Scientist: The target is the acyl carrier protein of Actinomyces graevenitzii: MAHERSEIVKAIAQIVNEETGVDAARVVEGASFAADLDIDSLDLLSITTRIEEHFNITIADTQATALRTVGEAVDLVASLES

The starting antibody Fv, numbered sequentially along each chain, is: VH: EVQLVESGGGLVQPGGSLRLSCAASGFTERVLAYHWVRQAPGKGLEWVASIDVITGNTYYADSVKGRFTISADTSKNTAYLQMNSLRAEDTAVYYCARIVLGRSGKPIPKEYWGQGTLVTVSS VL: DIQMTQSPSSLSASVGDRVTITCRASQSRDRRYAWYQQKPGKAPKLLIYSASSLQSGVPSRFSGSRSGTDFTLTISSLQPEDFATYYCQQYYGSRLTFGQGTKVEIK

Computed backbone of the complex, before any changes:
Amino acid sequence: MAHERSEIVKAIAQIVNEETGVDAARVVEGASFAADLDIDSLDLLSITTRIEEHFNITIADTQATALRTVGEAVDLVASLES
Amino acid sequence: EVQLVESGGGLVQPGGSLRLSCAASGFTERVLAYHWVRQAPGKGLEWVASIDVITGNTYYADSVKGRFTISADTSKNTAYLQMNSLRAEDTAVYYCARIVLGRSGKPIPKEYWGQGTLVTVSS
Amino acid sequence: DIQMTQSPSSLSASVGDRVTITCRASQSRDRRYAWYQQKPGKAPKLLIYSASSLQSGVPSRFSGSRSGTDFTLTISSLQPEDFATYYCQQYYGSRLTFGQGTKVEIK
Repeated sequence: MAHERSEIVKAIAQIVNEETGVDAARVVEGASFAADLDIDSLDLLSITTRIEEHFNITIADTQATALRTVGEAVDLVASLES
Repeated sequence: EVQLVESGGGLVQPGGSLRLSCAASGFTERVLAYHWVRQAPGKGLEWVASIDVITGNTYYADSVKGRFTISADTSKNTAYLQMNSLRAEDTAVYYCARIVLGRSGKPIPKEYWGQGTLVTVSS
Repeated sequence: DIQMTQSPSSLSASVGDRVTITCRASQSRDRRYAWYQQKPGKAPKLLIYSASSLQSGVPSRFSGSRSGTDFTLTISSLQPEDFATYYCQQYYGSRLTFGQGTKVEIK
């Protein structure tokens, strides 16, 4: 069953916190991974692996490294669940 | 066969410049990053600089900021370290590490190291 | 500003001994901790990544653990080829920080 958008944001925020130490409260849809959260391409690969596991989806590495914002990650999860 | 080869080291006077190269061949994986790590004779490892090849962002240790510039040319599978205003304390073996995407979406990037190139800064 | 304090700076041990090396970060928020082995004249070799994960091809006698800001490398039964210098490393904020190293010598 597909998740509501707010549930996806919450899960991603928890994953980001566990993988990088970034405060989950800062992980909002408008936040840029690089500019706002200081999350680089190596961190982003780790985060997306955890996202794949959590939502039981497959994200290509090229899709993962192209993500710029948390909202884009939410969009990607939502699209891959449908 | 996978190879990662540093070059460009040598003897240089204080205040001089050198350009190091880190040439990769035989790789099939997409590169994510390069790191330069140096080791002074008889001393430990010291990170120098990094480039995130995806974003183009560069990062430097405080000891080299403003004097060293890391760059990469993805069409040549080569990273560079331009070293200006060299000092005696920059004397070290310089290692290049190349970080590539793992196989089929594995969470662990693969990490490859060259054998190093010696830079000696002495009058 | 992340500092990595590694202890001991050196140790002497016999083949078969259990060896423990500890590294303490001044602050720790990331899971990106690694242990490297280096032999004279050679590049560093990655042993442990993500604090406790064993790199492919590394013998199972090597293990890593984390408790808060403390990171431990354990060699359960030291072998002759394990005499080397070991470095902890943290990747945080796109910066790498190495401990000062631990030289493991034959007793």

All structures and outcomes here are computed, not measured.

What does heavy D52N do? Asp52, in CDR-H2, hydrogen-bonds to the backbone and side chain of target Ser41.

Colleague: It is predicted to be deleterious, and the variant cannot be placed reliably on the target. Asparagine is similar in size, so the charged carboxylate probably matters. The starting design remains the running best.

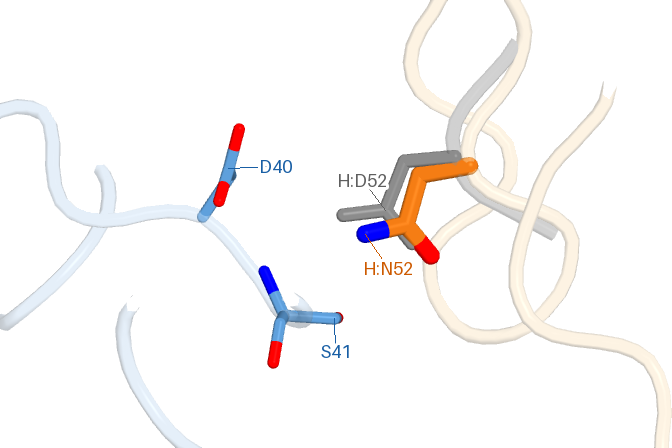
Heavy D52N overlaid on the earlier pose near Asp40 and Ser41, with the old side chain gray, the new one orange and target residues blue. Dashes in these pictures mark polar contacts in a single prediction; only those that persist from model to model count as bonds in the text.

Scientist: What about heavy L32S with light R32V? Both original residues rest against target Leu42, and the arginine forms a salt bridge with target Asp43.

Colleague: The pair is predicted to be strongly deleterious, leaving no trustworthy binding mode. Shorter side chains may uncover Leu42, and valine cannot form the salt bridge, but either substitution could be responsible.

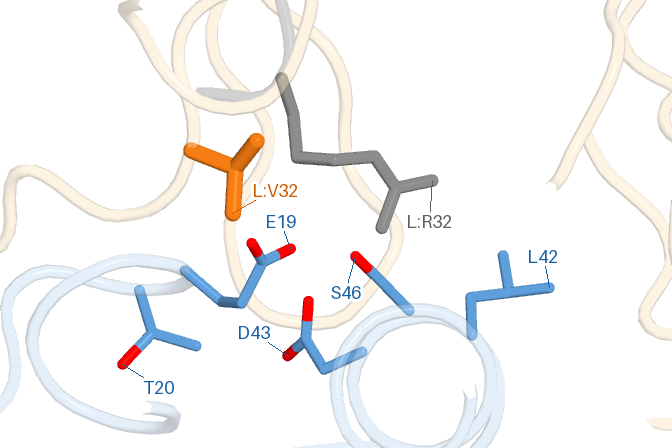
Light R32V near target Leu42, Asp43 and Ser46.

Scientist: And heavy T55L with heavy L101V? Thr55 grazes target Ser41, while Leu101, in CDR-H3, lies against target Leu45 and Asp61.

Colleague: This variant is predicted to be beneficial and becomes the running best. The binder repositions, with heavy Leu55 covering target Asp40, Ser41 and Arg68. Heavy Val101 only brushes target Leu45, which heavy Pro107 now contacts. Leucine's longer reach may help, though the substitutions share the credit.

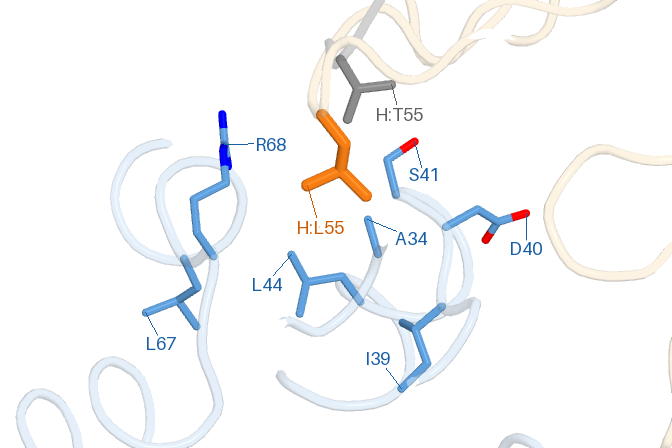
Heavy T55L near target Asp40, Ser41 and Arg68.

Scientist: How does heavy D52G fare? Asp52 still hydrogen-bonds to target Ser41 and also nestles against it.

Colleague: It is predicted to be strongly deleterious, with no dependable pose. Glycine offers no side chain to hold Ser41, which fits the idea that the carboxylate anchors the binder.

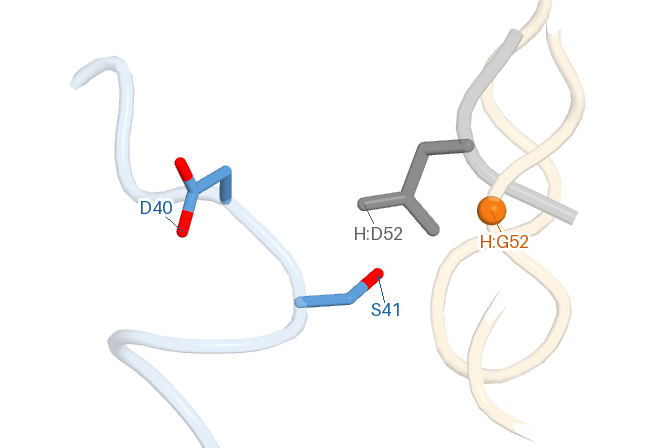
Heavy D52G near target Asp40 and Ser41.

Scientist: Take heavy L32E with heavy L55I. Leu32 contacts target Leu42 and Leu45, and Leu55 spans target Asp40, Ser41 and Arg68.

Colleague: Together they are predicted to be strongly deleterious. Heavy Glu32 hardly reaches Leu42, and heavy Ile55 keeps only Asp40. The binder moves, gaining salt bridges from CDR-H3 to target Glu52 but losing proline contacts with both target leucines. A charge beside those leucines probably suits them poorly, though isoleucine's different branching may also cost.

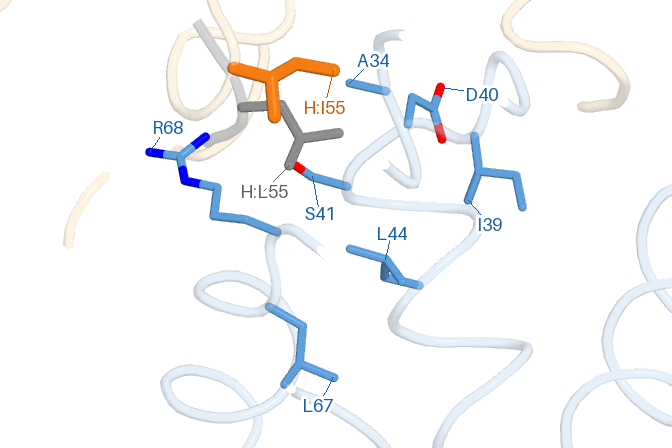
Heavy L55I near target Asp40, Ser41 and Arg68.

Scientist: What of heavy R30H with heavy I54W? Arg30 skims target Asp61 and Thr65. Ile54 sits against target Ser41 and Thr65, and its backbone hydrogen-bonds to target Arg68.

Colleague: The combination is predicted to be deleterious. Heavy His30 just brushes Asp61, while heavy Trp54 keeps the old contacts and adds target Leu45 and a hydrogen bond to the Thr65 backbone. Those gains do not explain the decline.

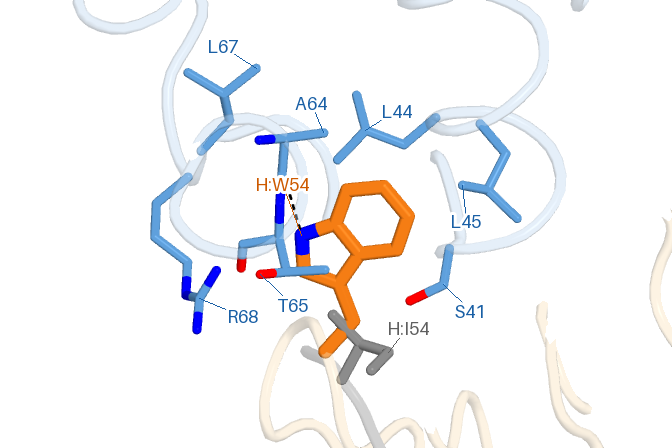
Heavy I54W near target Ser41, Leu45, Thr65 and Arg68.

Scientist: Suppose heavy D52L comes with heavy I54F. Asp52 holds target Ser41, and Ile54 touches target Ser41, Thr65 and Arg68.

Colleague: That is predicted to be strongly deleterious, and the binder's placement becomes uncertain. Leucine's side chain cannot hydrogen-bond to Ser41, a likely cause, although the bulkier phenylalanine may contribute.

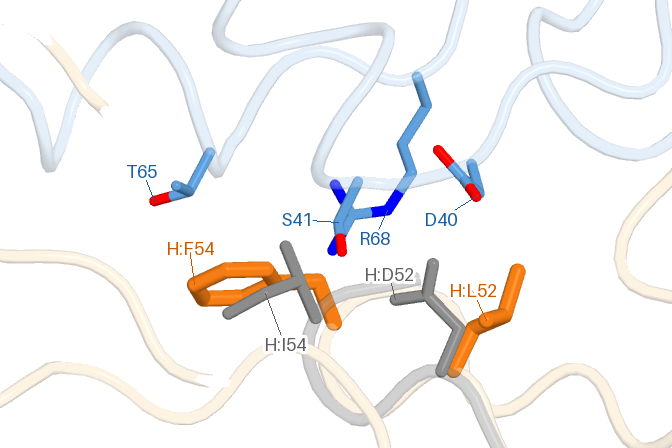
Heavy D52L and I54F overlaid on the earlier pose near target Ser41, Thr65 and Arg68.

Scientist: What happens with heavy K106R? Lys106, in CDR-H3, forms a salt bridge with target Glu53.

Colleague: Predicted to be beneficial, it joins the running best. Heavy Arg106 keeps the bridge, although it lies near the similarly charged target Arg50. Its broader charged group may pair better with glutamate, but the contacts show no clear reason.

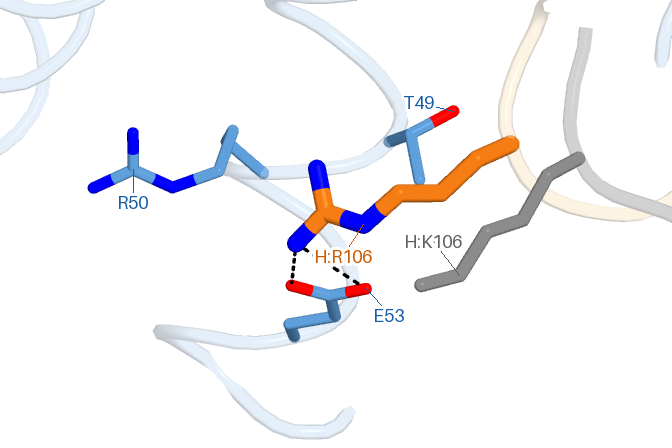
Heavy K106R near target Arg50 and Glu53.

Scientist: And light Y91F? Tyr91, in CDR-L3, leans on target Asp40 and hydrogen-bonds to it.

Colleague: The substitution is predicted to be neutral and is not kept. Light Phe91 only grazes Asp40, heavy Asp52 sits near that same negative charge, and the light Ser94 backbone gains a hydrogen bond to target Asp38. The hydroxyl seems dispensable, or its loss is offset.

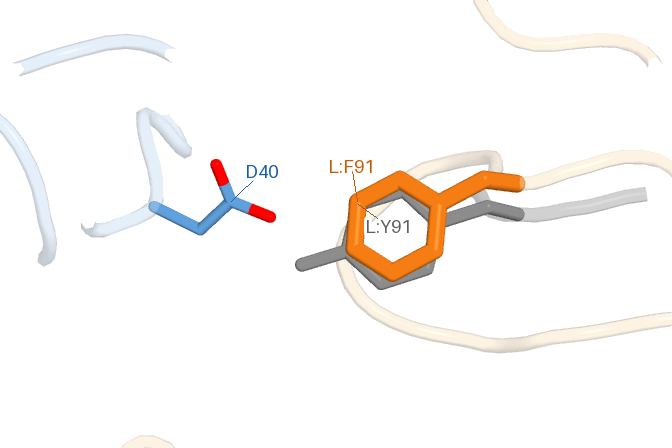
Light Y91F near target Asp40.

Scientist: How about heavy P107L with light G93E? Pro107 rests on target Leu45 and Ser46, while Gly93 has slight contact with target Asp38.

Colleague: This pair is predicted to be neutral too, so the running best stands. In an altered pose, heavy Leu107 reaches target Leu45, Thr48, Glu52 and Asp61, while light Glu93 finds no lasting partner. Extra contacts with target Leu42 and Leu45 may be balanced by losses, including the bridge from light Arg31 to target Asp43.

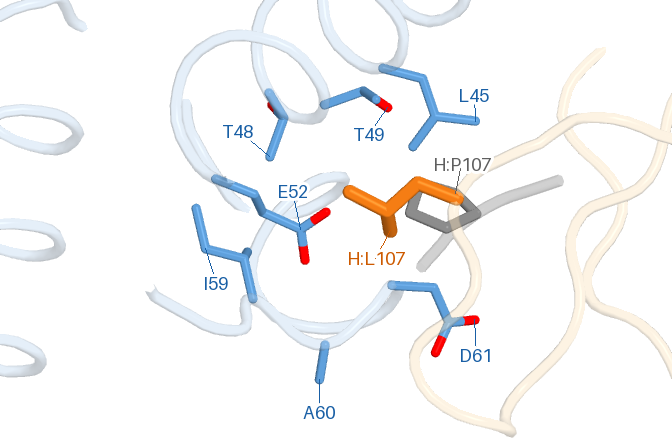
Heavy P107L near target Leu45, Thr48, Glu52 and Asp61, with the old binder overlaid on the new pose.

Scientist: Consider heavy I54D with light R31H. Ile54 contacts target Ser41, Thr65 and Arg68. Arg31 bridges to target Asp43, touches target Thr20 and hydrogen-bonds to the backbone of target Glu19.

Colleague: The variant is predicted to be strongly deleterious. The binder shifts, and heavy Asp54 only skims the old partners. Light His31 hydrogen-bonds to target Glu19 and Ser46 but lacks the salt bridge. Both substitutions make the binder more negative against an acidic surface, which may hurt.

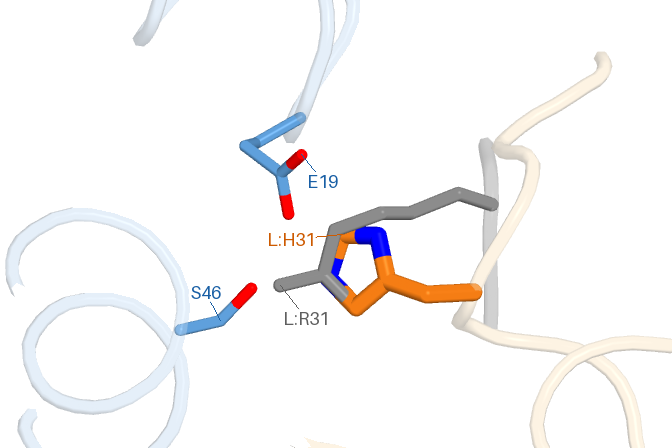
Light R31H near target Glu19 and Ser46, with the old binder overlaid on the new pose.

Scientist: What comes of heavy R30I with heavy A33F, both in CDR-H1? Arg30 now forms a salt bridge with target Asp61, and Ala33 makes no consistent contact.

Colleague: They are predicted to be beneficial, and both enter the running best. Heavy Ile30 lies against Asp61, heavy Arg103 takes over the salt bridge, and heavy Leu32 gains target Ser41. Heavy Phe33 covers target Asp40 and Leu42, plausibly filling space that alanine leaves empty, though its contribution is not isolated.

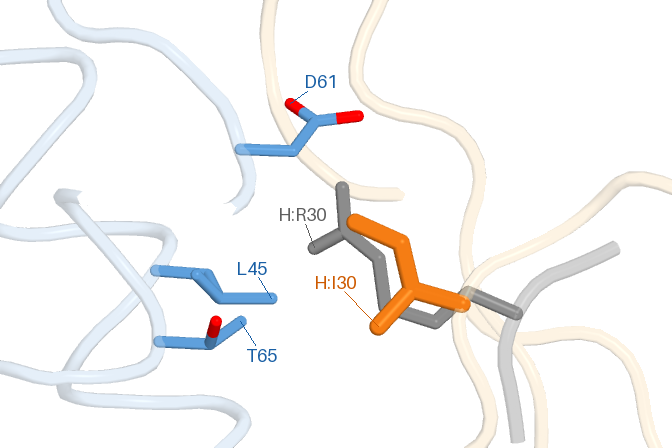
Heavy R30I near target Leu45, Asp61 and Thr65.

Scientist: And heavy I54L with light R32D? Ile54 still meets target Ser41, Thr65 and Arg68. Arg32 bridges to target Asp40 and Asp43 and lies against target Leu42.

Colleague: This combination is predicted to be deleterious. Heavy Leu54 preserves the contacts, although heavy Leu55 loses Ser41. Light Asp32 disengages from the target, so reversing the charge beside two aspartates is the likelier cause.

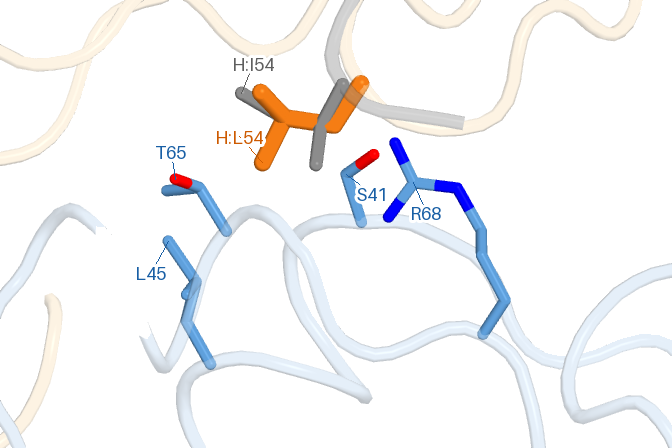
Heavy I54L near target Ser41, Thr65 and Arg68.

Scientist: What about heavy D52H with heavy R103Y? Asp52 grips target Ser41. Arg103 bridges to target Glu52 and Asp61 and hydrogen-bonds to the backbone of target Ile59.

Colleague: The result is predicted to be strongly deleterious, with no reliable arrangement of the complex. Histidine removes the carboxylate and tyrosine the charge needed for those bridges, so either could account for it.

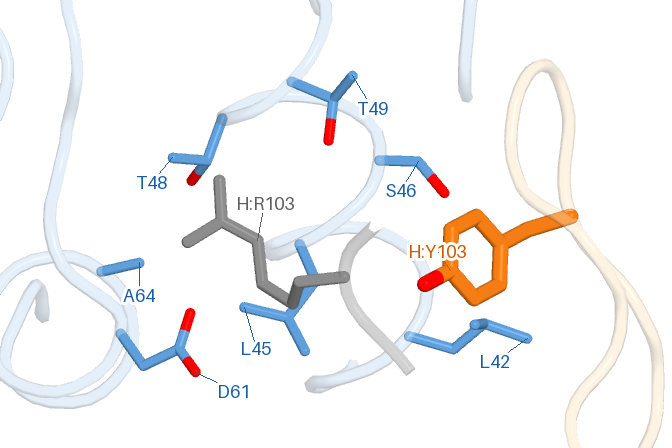
Heavy R103Y overlaid on the earlier pose near target Leu45, Thr49 and Asp61.

Scientist: How do light R29Y and light G93K fare? Neither original residue touches the target consistently.

Colleague: They are predicted to be strongly deleterious. Light Tyr29 makes no stable contact, and light Lys93 only brushes target Asp38. Heavy Leu32 loses target Ser41, and heavy Pro107 loses target Leu45 and Ser46. Altered loop shape is possible, but the contacts at the substituted positions do not explain the drop.

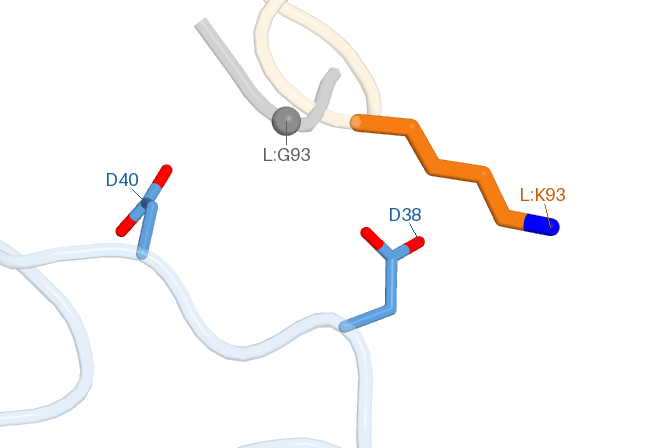
Light G93K near target Asp38 and Asp40.

Scientist: And heavy I30T with heavy D52E? Ile30 rests against target Asp61, and Asp52 hydrogen-bonds to target Ser41.

Colleague: This variant is predicted to be strongly deleterious, and no convincing pose emerges. Glutamate keeps the charge but is longer, suggesting that reach matters too, although the threonine may share the blame.

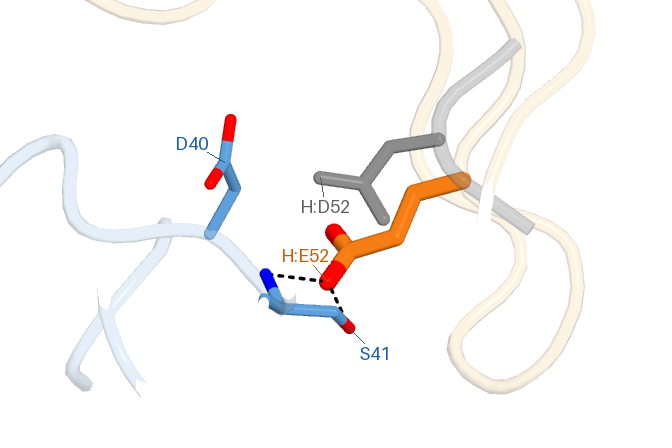
Heavy D52E near target Asp40 and Ser41.

Scientist: Which design is best overall?

Colleague: The one carrying heavy R30I, A33F, T55L, L101V and K106R, with the light chain unchanged. It is predicted to be far better than the start and has a confidently modelled interface: VH: EVQLVESGGGLVQPGGSLRLSCAASGFTEIVLFYHWVRQAPGKGLEWVASIDVILGNTYYADSVKGRFTISADTSKNTAYLQMNSLRAEDTAVYYCARIVVGRSGRPIPKEYWGQGTLVTVSS VL: DIQMTQSPSSLSASVGDRVTITCRASQSRDRRYAWYQQKPGKAPKLLIYSASSLQSGVPSRFSGSRSGTDFTLTISSLQPEDFATYYCQQYYGSRLTFGQGTKVEIK

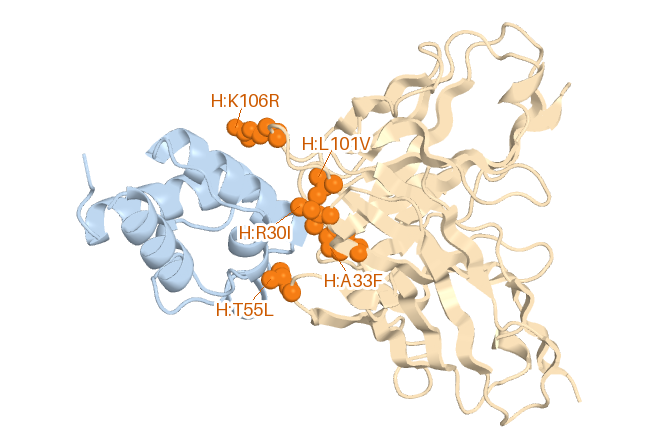
The final complex, with the target pale blue, the binder pale orange and the substituted side chains as orange spheres.

Scientist: What does this target want from a binder?

Colleague: The predictions favor aspartate at heavy 52, hydrogen-bonding to target Ser41; every variant replacing it loses a reliable pose. Around it they favor hydrophobic side chains: heavy Leu32 and Phe33 over target Leu42, heavy Ile54 and Leu55 beside target Ser41 and Arg68, heavy Ile30 against target Asp61, and heavy Pro107 on target Leu45.

They also favor arginines facing the target's acidic residues: light 32 for Asp40 and Asp43, heavy 103 for Glu52 and Asp61, and heavy 106 for Glu53. Much of this rests on paired substitutions, so individual roles are tentative.

The predictions argue against polar residues at heavy 32, new acids at heavy 54 or light 32, and aromatic bulk at heavy 54, where additional contacts do not ensure a better design.